# Editing a minibinder against the MT1950 Macro domain

The starting design was a 78-residue minibinder that laid a helix and a strand against the Macro domain of MT1950, an uncharacterized protein from Mycobacterium tuberculosis.

Target: WWRRSNTTRGASPRPPSTCRGDNVSMIELEVHQADVTKLELDAITNAANTRLRHAGGVAAAIARAGGPELQRESTEKAPIGLGEAVETTAGDMPARYVIHAATMELGGPTSGEIITAATAATLRKADELGCRSLALVAFGTGVGGFPLDDAARLMVGAVRRHRPGSLQRVVFAVHG

Starting design: QFQFTLEDVDLDDPFNIMLHITRVINEYFRELGLPLDFEVYEKDGKFHLKVGDTIYRVIYNKETGIWTLIPESEVESQ

A model of the two together, with the target as the first chain:
């Protein structure tokens, strides 16, 4: 496959055309090596805990870059359940929103099921907010220690299964 | 031209390819002291690396297993 089923050559190994494109996501996927807090996208994602206490890793970077209003909004919406996502404003960052996805309890483990659910919830929230672009951060790979390739596979799988509303572009942001 | 190989990549998964390209470019840029700010994407079945305003094609040779970065202008120099 491809991220996109539409090829310029219609190569001869293509499967029967009658089943092509059914439920295929139209969302463009790319990888961006960058500081997620600097991205000019409609939304960026925070790898959050259920308490929305942004004390480590990418969460701490987002809280610092967003400023005190982002933290106040987070505190007002806490707690959320594992695999759920809520938005705040992005504060001082160029994005419009931060979508906080709860991939772990405070200091607790995560799992592939939680990563998949949190990704799906993030995508639904982005559509609800009318976002055309979204940065995903790798869930579970920092404090949780989940292997990056495995997290990416699960998250990309969730993007592929998502029926897009407004979303057209998802950036997988890699820091480091 | 910069050339490289990808270890443990799933060549049937374009996103896995892009993730592995990103890792190699990250290491290369670190060695050269370049800013770690770039995009890897696929367009029309072709992989690209964008660094600032400059676009490179990321081209695979199936016979050798080697990937090559070529400035997009050199690929379309006709």
């Amino acid at each position: 496959w491809w991220r996109r089923s539409n090829t310029t050559r219609g190569a001869s190994p293509r499967p029967p055309s009658t089943c092509r494109g059914d439920n295929v996501s139209m969302i463009e996927l790319e990888v961006h090596q960058a500081d997620v807090t600097k991205l000019e996208l409609d939304a960026i994602t925070n790898a959050a805990n259920t308490r929305l206490r942004h004390a480590g890793g990418v969460a701490a970077a987002i809280a610092r870059a967003g400023g005190p209003e982002l933290q106040r909004e987070s505190t007002e919406k806490a707690p959320i359940g594992l695999g759920e996502a809520v938005e705040t404003t992005a504060g001082d960052m160029p994005a419009r929103y931060v979508i906080h996805a709860a991939t772990m309890e405070l200091g607790g483990p995560t799992s592939g099921e939680i990563i998949t659910a949190a990704t799906a919830a993030t995508l639904r929230k982005a559509d609800e907010l009318g976002c055309r672009s979204l940065a995903l951060v790798a869930f579970g790979t920092g404090v949780g220690g989940f292997p990056l390739d495995d997290a990416a596979r699960l998250m990309v799988g969730a993007v592929r299964r998502h029926r897009p509303g407004s979303l057209q572009r998802v950036v997988f942001a890699v820091h480091g | 031209q910069f050339q490289f190989t990808l270890e443990d990549v799933d060549l049937d998964d374009p996103f896995n390819i892009m993730l592995h390209i990103t890792r190699v470019i990250n290491e290369y840029f670190r060695e050269l002291g370049l800013p770690l700010d770039f995009e890897v994407y696929e367009k029309d079945g072709k992989f690209h690396l964008k660094v600032g305003d400059t676009i490179y094609r990321v081209i695979y040779n199936k016979e050798t297993g080697i990937w090559t970065l070529i400035p997009e202008s050199e690929v379309e120099s006709q």

The binder's first strand paired with a target strand, through backbone hydrogen bonds from F38 to target Q33 and from V40 to target V31. On its first helix, F15 rested against target L29, V31, V156 and F172, while R23 formed a salt bridge with target D149. All structures and outcomes here were computed, and none was tested experimentally.

## Trial 1: M18D

With M18D, the binder was predicted to bind far worse. The helix methionine had only grazed target L29 and V31, and the variant could not be placed reliably. A short, charged side chain may have been costly beside these nonpolar residues.

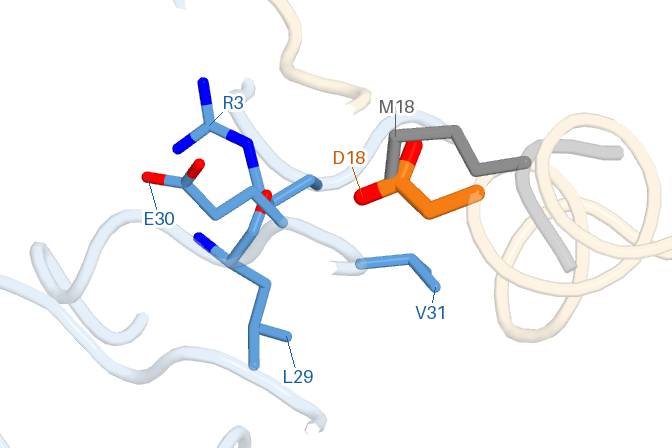
M18D overlaid on the earlier pose, with the old side chain gray, the new one orange, and target residues including L29, E30 and V31 blue. Throughout, dashed lines are the polar contacts of just the one model drawn; a bond that most other predictions lack is treated as absent in the text.

## Trial 2: F38Q

The prediction flagged F38Q for a possible affinity loss. Glutamine kept this strand position's backbone hydrogen bond and packing with target Q33, and the shifted binder gained contacts elsewhere. The contacts therefore did not explain the loss.

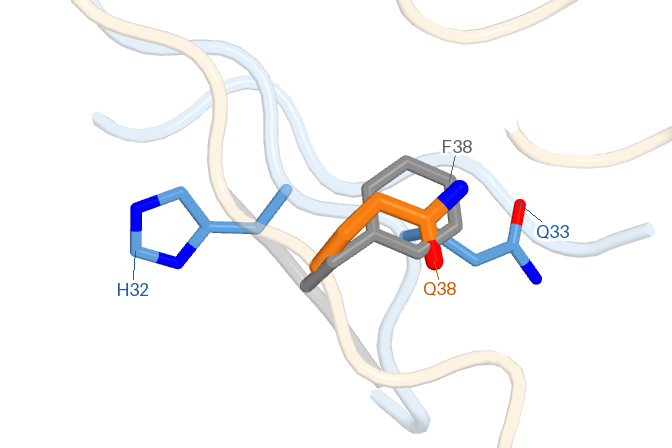
F38Q beside target H32 and Q33.

## Trial 3: V40Y

With V40Y applied, modelled binding was greatly reduced. Valine had paired with the backbone of target V31, whereas the variant had no dependable placement. The ring may have been too bulky for this strand position.

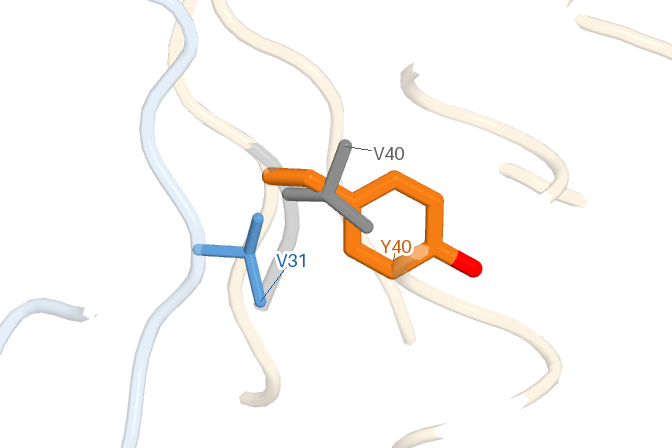
V40Y beside target V31.

## Trial 4: Y41F

Carrying Y41F, the binder was expected to bind about equally well. Both rings reached from the strand to brush target E30, although the pose moved. The hydroxyl seemed dispensable, but the edit was not kept.

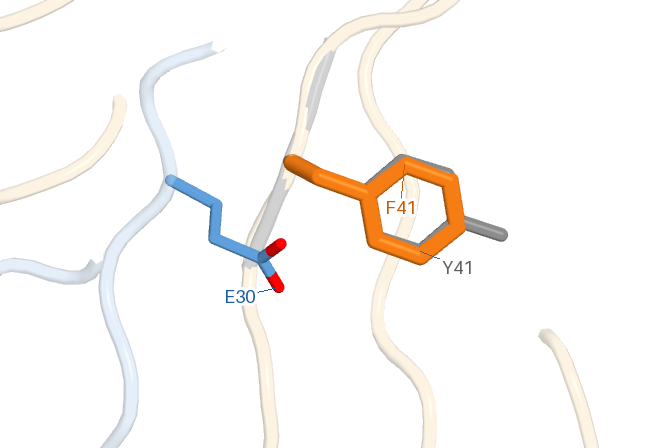
Y41F near target E30, with the old binder overlaid on the new pose.

## Trial 5: L19I

L19I was flagged for a predicted affinity loss. The helix leucine had lain against target L148 and D149; isoleucine met target V31 and F172 in a shifted pose. Branching nearer the backbone may have suited this site less well.

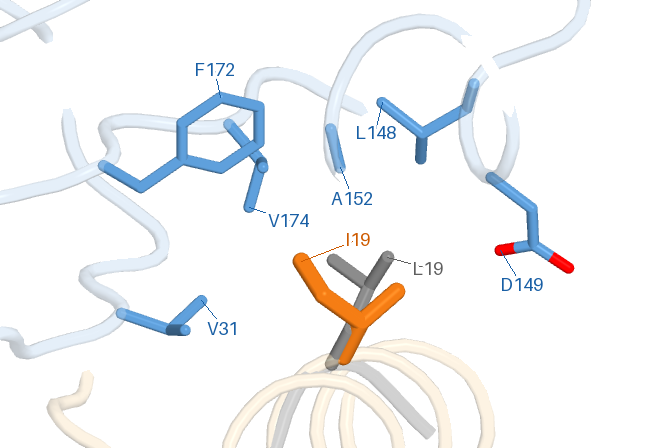
L19I among target V31, L148, D149 and F172.

## Trial 6: N16M

With N16M applied, predicted binding was greatly enhanced. Asparagine had scarcely reached target D149, whereas methionine packed against both D149 and R153, plausibly covering their nonpolar portions. Along the same binder helix, L19 gained contact with target F172 and H20 hydrogen-bonded to target D149. This design became the running best.

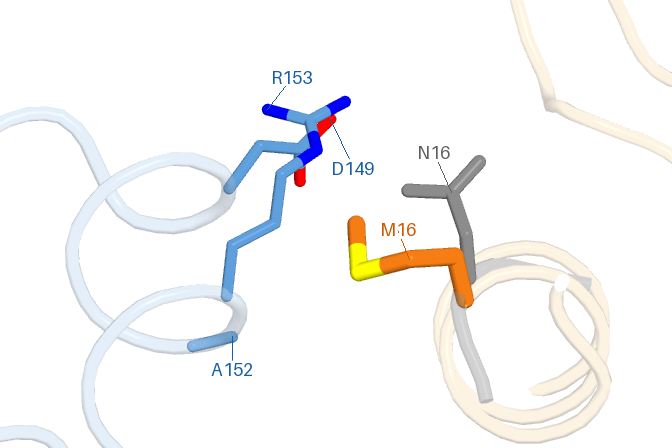
N16M beside target D149, A152 and R153.

## Trial 7: F15D

Once F15D was added, the binder was predicted to bind worse. In the running best, phenylalanine lay against target V31, V156 and F172. Aspartate met target L29 and V156 in an altered pose and formed a salt bridge with target R160, which apparently repaid only part of the lost nonpolar packing.

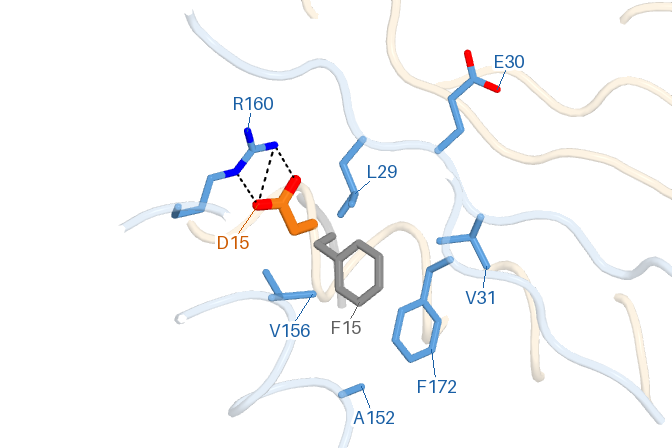
F15D among target L29, V31, V156, R160 and F172.

## Trial 8: M18Q

The prediction flagged M18Q for a large affinity loss. Like methionine, glutamine only skimmed target L29 and V31, and it also brushed target E30. Such light contacts explained little, though a polar tip without a partner may have been costly.

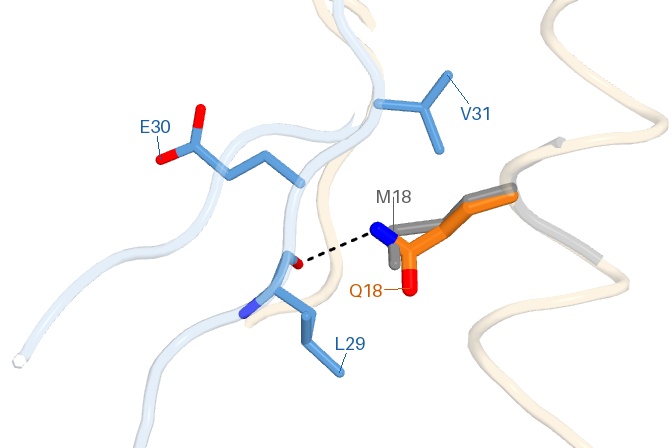
M18Q beside target L29, E30 and V31.

## Trial 9: N26L

With N26L applied, computed binding was roughly maintained. This helix position traded a hydrogen bond to target Q33 for packing against target Q33 and G176, while the binder moved and its L36 lost contact. The changes may have cancelled, and the edit was not kept.

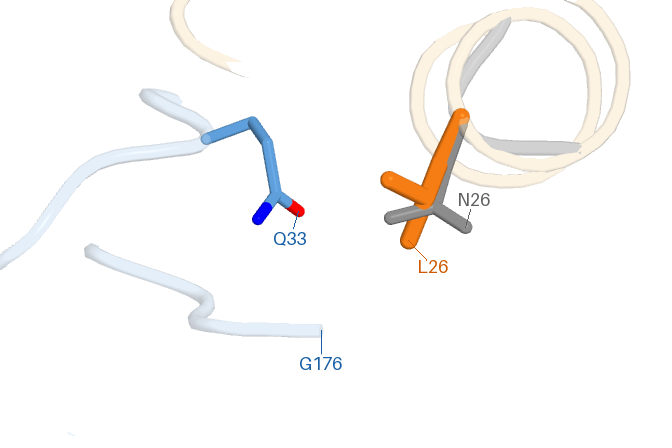
N26L near target Q33 and G176, with the old binder overlaid on the new pose.

## Trial 10: L19R

Given L19R, the binder was expected to bind worse. Leucine had rested on target F172; arginine instead met target L148 and formed a salt bridge with target D149. The pose shifted and binder H20 lost its hydrogen bond to that aspartate, suggesting that leucine's fit outweighed an added charge pair.

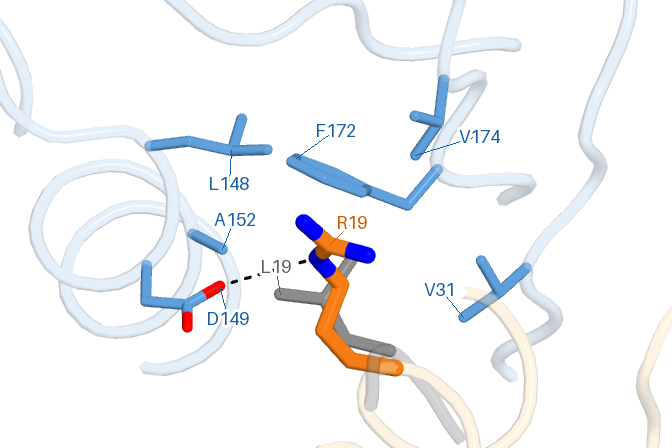
L19R among target L148, D149 and F172.

## Trial 11: F15I

F15I was flagged for a large loss of predicted affinity. Isoleucine touched target L29 and V156 in a shifted pose but gave up the ring's contacts with target V31 and F172. It probably filled the site poorly, without the compensating salt bridge that aspartate had made.

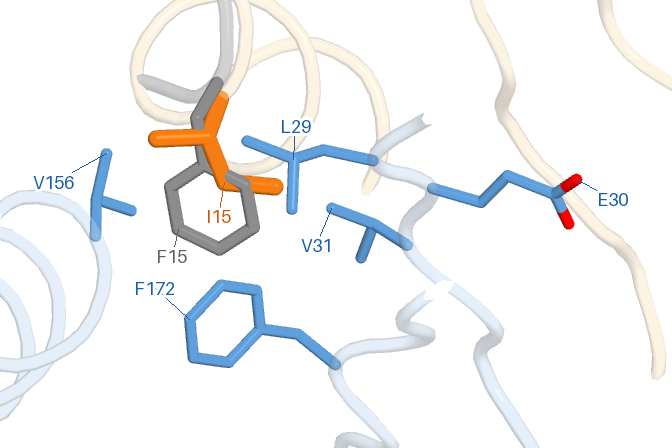
F15I among target L29, V31, V156 and F172, with the old binder overlaid on the new pose.

## Trial 12: Y41E

With Y41E applied, modelled binding was reduced. Tyrosine leaned on target E30 in the running best, and glutamate replaced that contact with a nearby like charge. Repulsion plausibly contributed to the loss and to the accompanying shift.

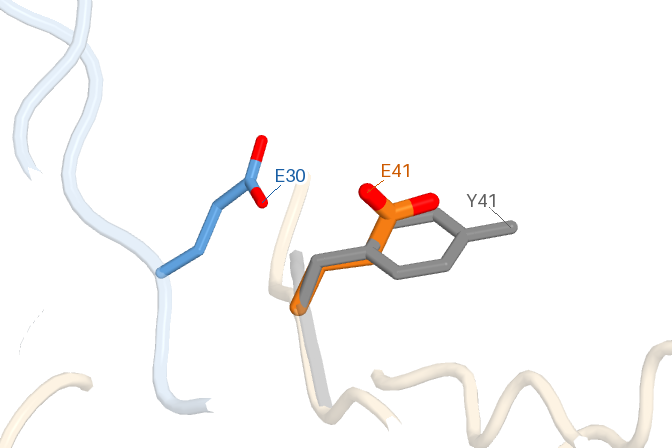
Y41E near target E30, with the old binder overlaid on the new pose.

## Trial 13: V40F

Carrying V40F, the binder was predicted to bind far worse. Phenylalanine preserved the backbone hydrogen bond to target V31 and added packing there, but the binder moved. Together with the tyrosine result, this suggested too little room for a ring.

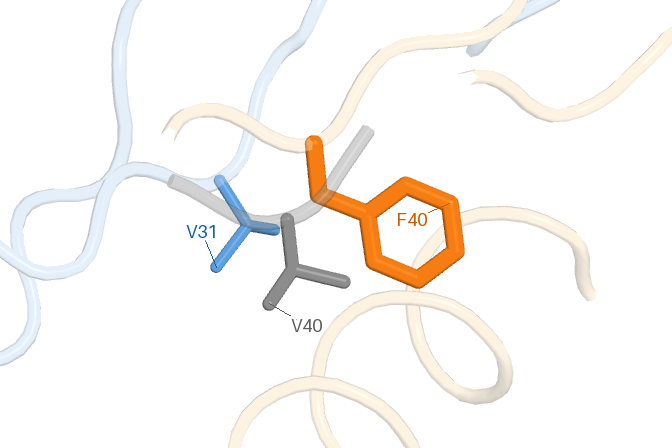
V40F beside target V31.

## Trial 14: F38R

The prediction flagged F38R for a large affinity loss. Arginine retained the backbone bond and packing with target Q33, although binder L36 lost touch with that residue. Contacts again explained little; both polar replacements may have lacked the support of a flat, nonpolar ring.

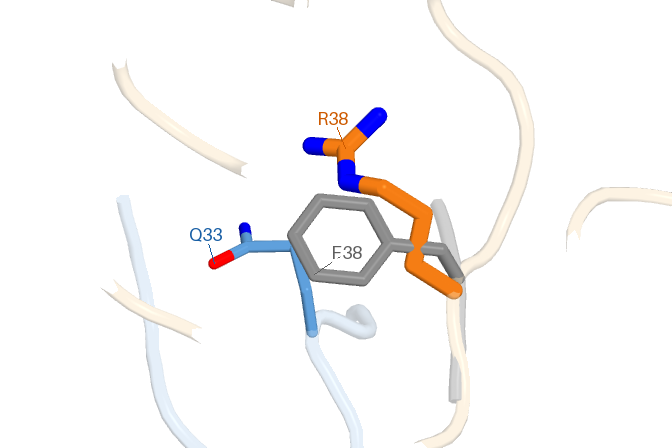
F38R beside target Q33.

## Trial 15: M18R

With M18R applied, predicted binding was roughly maintained. Where methionine had made glancing contacts, arginine packed against target V31 and hydrogen-bonded to the backbone of target L29. A long stem and a partner for its tip may have distinguished it from aspartate and glutamine. Methionine stayed.

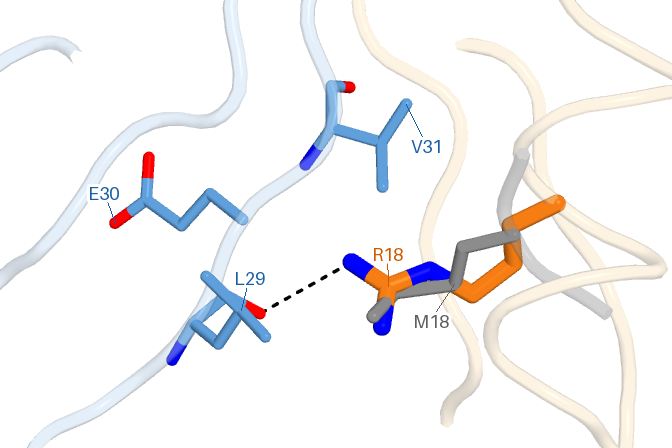
M18R beside target L29, E30 and V31.

## Trial 16: D37E

Once D37E was made, the binder was expected to bind better. In the running best, this loop aspartate had only grazed target Q33 and A34. Glutamate, one carbon longer, packed against both and hydrogen-bonded to the backbone of target D35, so reach probably helped. The pose shifted, and binder N26 moved its hydrogen bond from target Q33 to the backbone of target G176. D37E joined N16M in the running best.

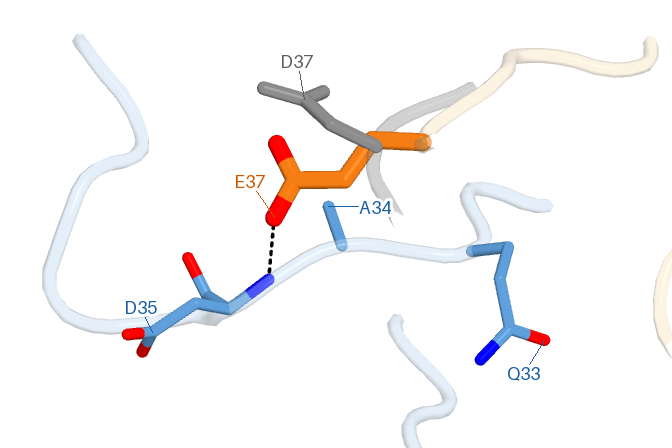
D37E beside target Q33, A34 and D35.

## Trial 17: M16R

M16R was flagged for a large drop in computed affinity. Arginine gave up methionine's packing against target D149 and R153 and brought a positive charge near the latter, probably causing repulsion. The binder shifted, and its H20 lost the hydrogen bond to target D149.

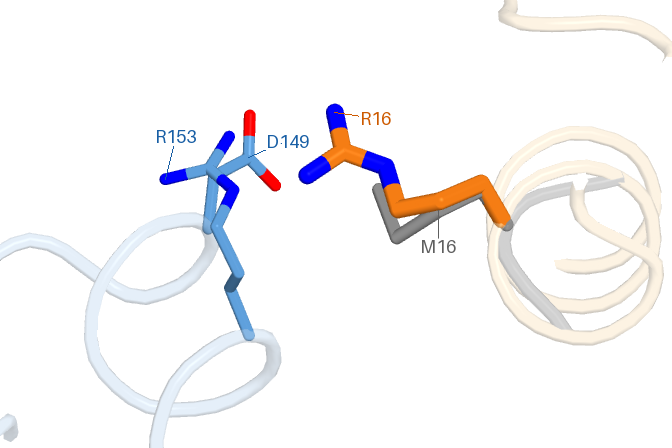
M16R near target D149 and R153, with the old binder overlaid on the new pose.

## Trial 18: T22A

With T22A applied, modelled binding was about unchanged. The helix threonine had rested against target V31, which alanine hardly reached in the shifted pose. That contact seemed to contribute little, and the edit was not kept.

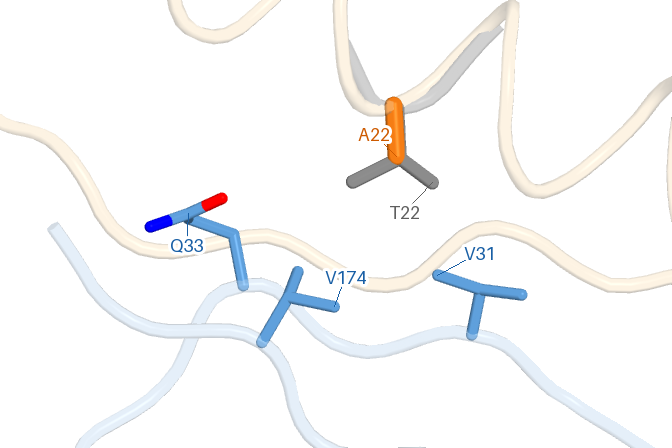
T22A among target V31, Q33 and V174.

## The final design

The best design carried N16M+D37E. It had a confidently modelled interface and was predicted to bind far better than the start.

Final design: QFQFTLEDVDLDDPFMIMLHITRVINEYFRELGLPLEFEVYEKDGKFHLKVGDTIYRVIYNKETGIWTLIPESEVESQ

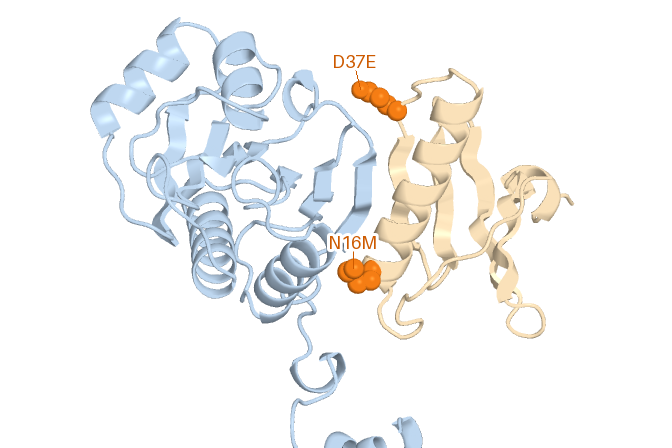
The final complex, with the target pale blue, the binder pale orange and the N16M+D37E side chains as orange spheres.

## What this target wants from a binder

The predictions favored a helix bearing well-fitted nonpolar side chains: F15 against target V31, A152, V156 and F172, M16 across target D149 and R153, and L19 against target F172. Beside these, binder H20 and R23 engaged target D149. Along the strand paired with target V31 and Q33, they favored phenylalanine at 38, compact valine at 40 and an aromatic ring at 41, preceded by glutamate at 37 to reach the backbone of target D35.

Binder positions 22 and 26 tolerated alanine and leucine respectively, and position 18 accepted methionine or arginine. The predictions disfavored aspartate or glutamine at 18, rings at 40, polar replacements at 38, isoleucine or the charged residues tried at 15 and 19, and new like charges beside target E30 or R153.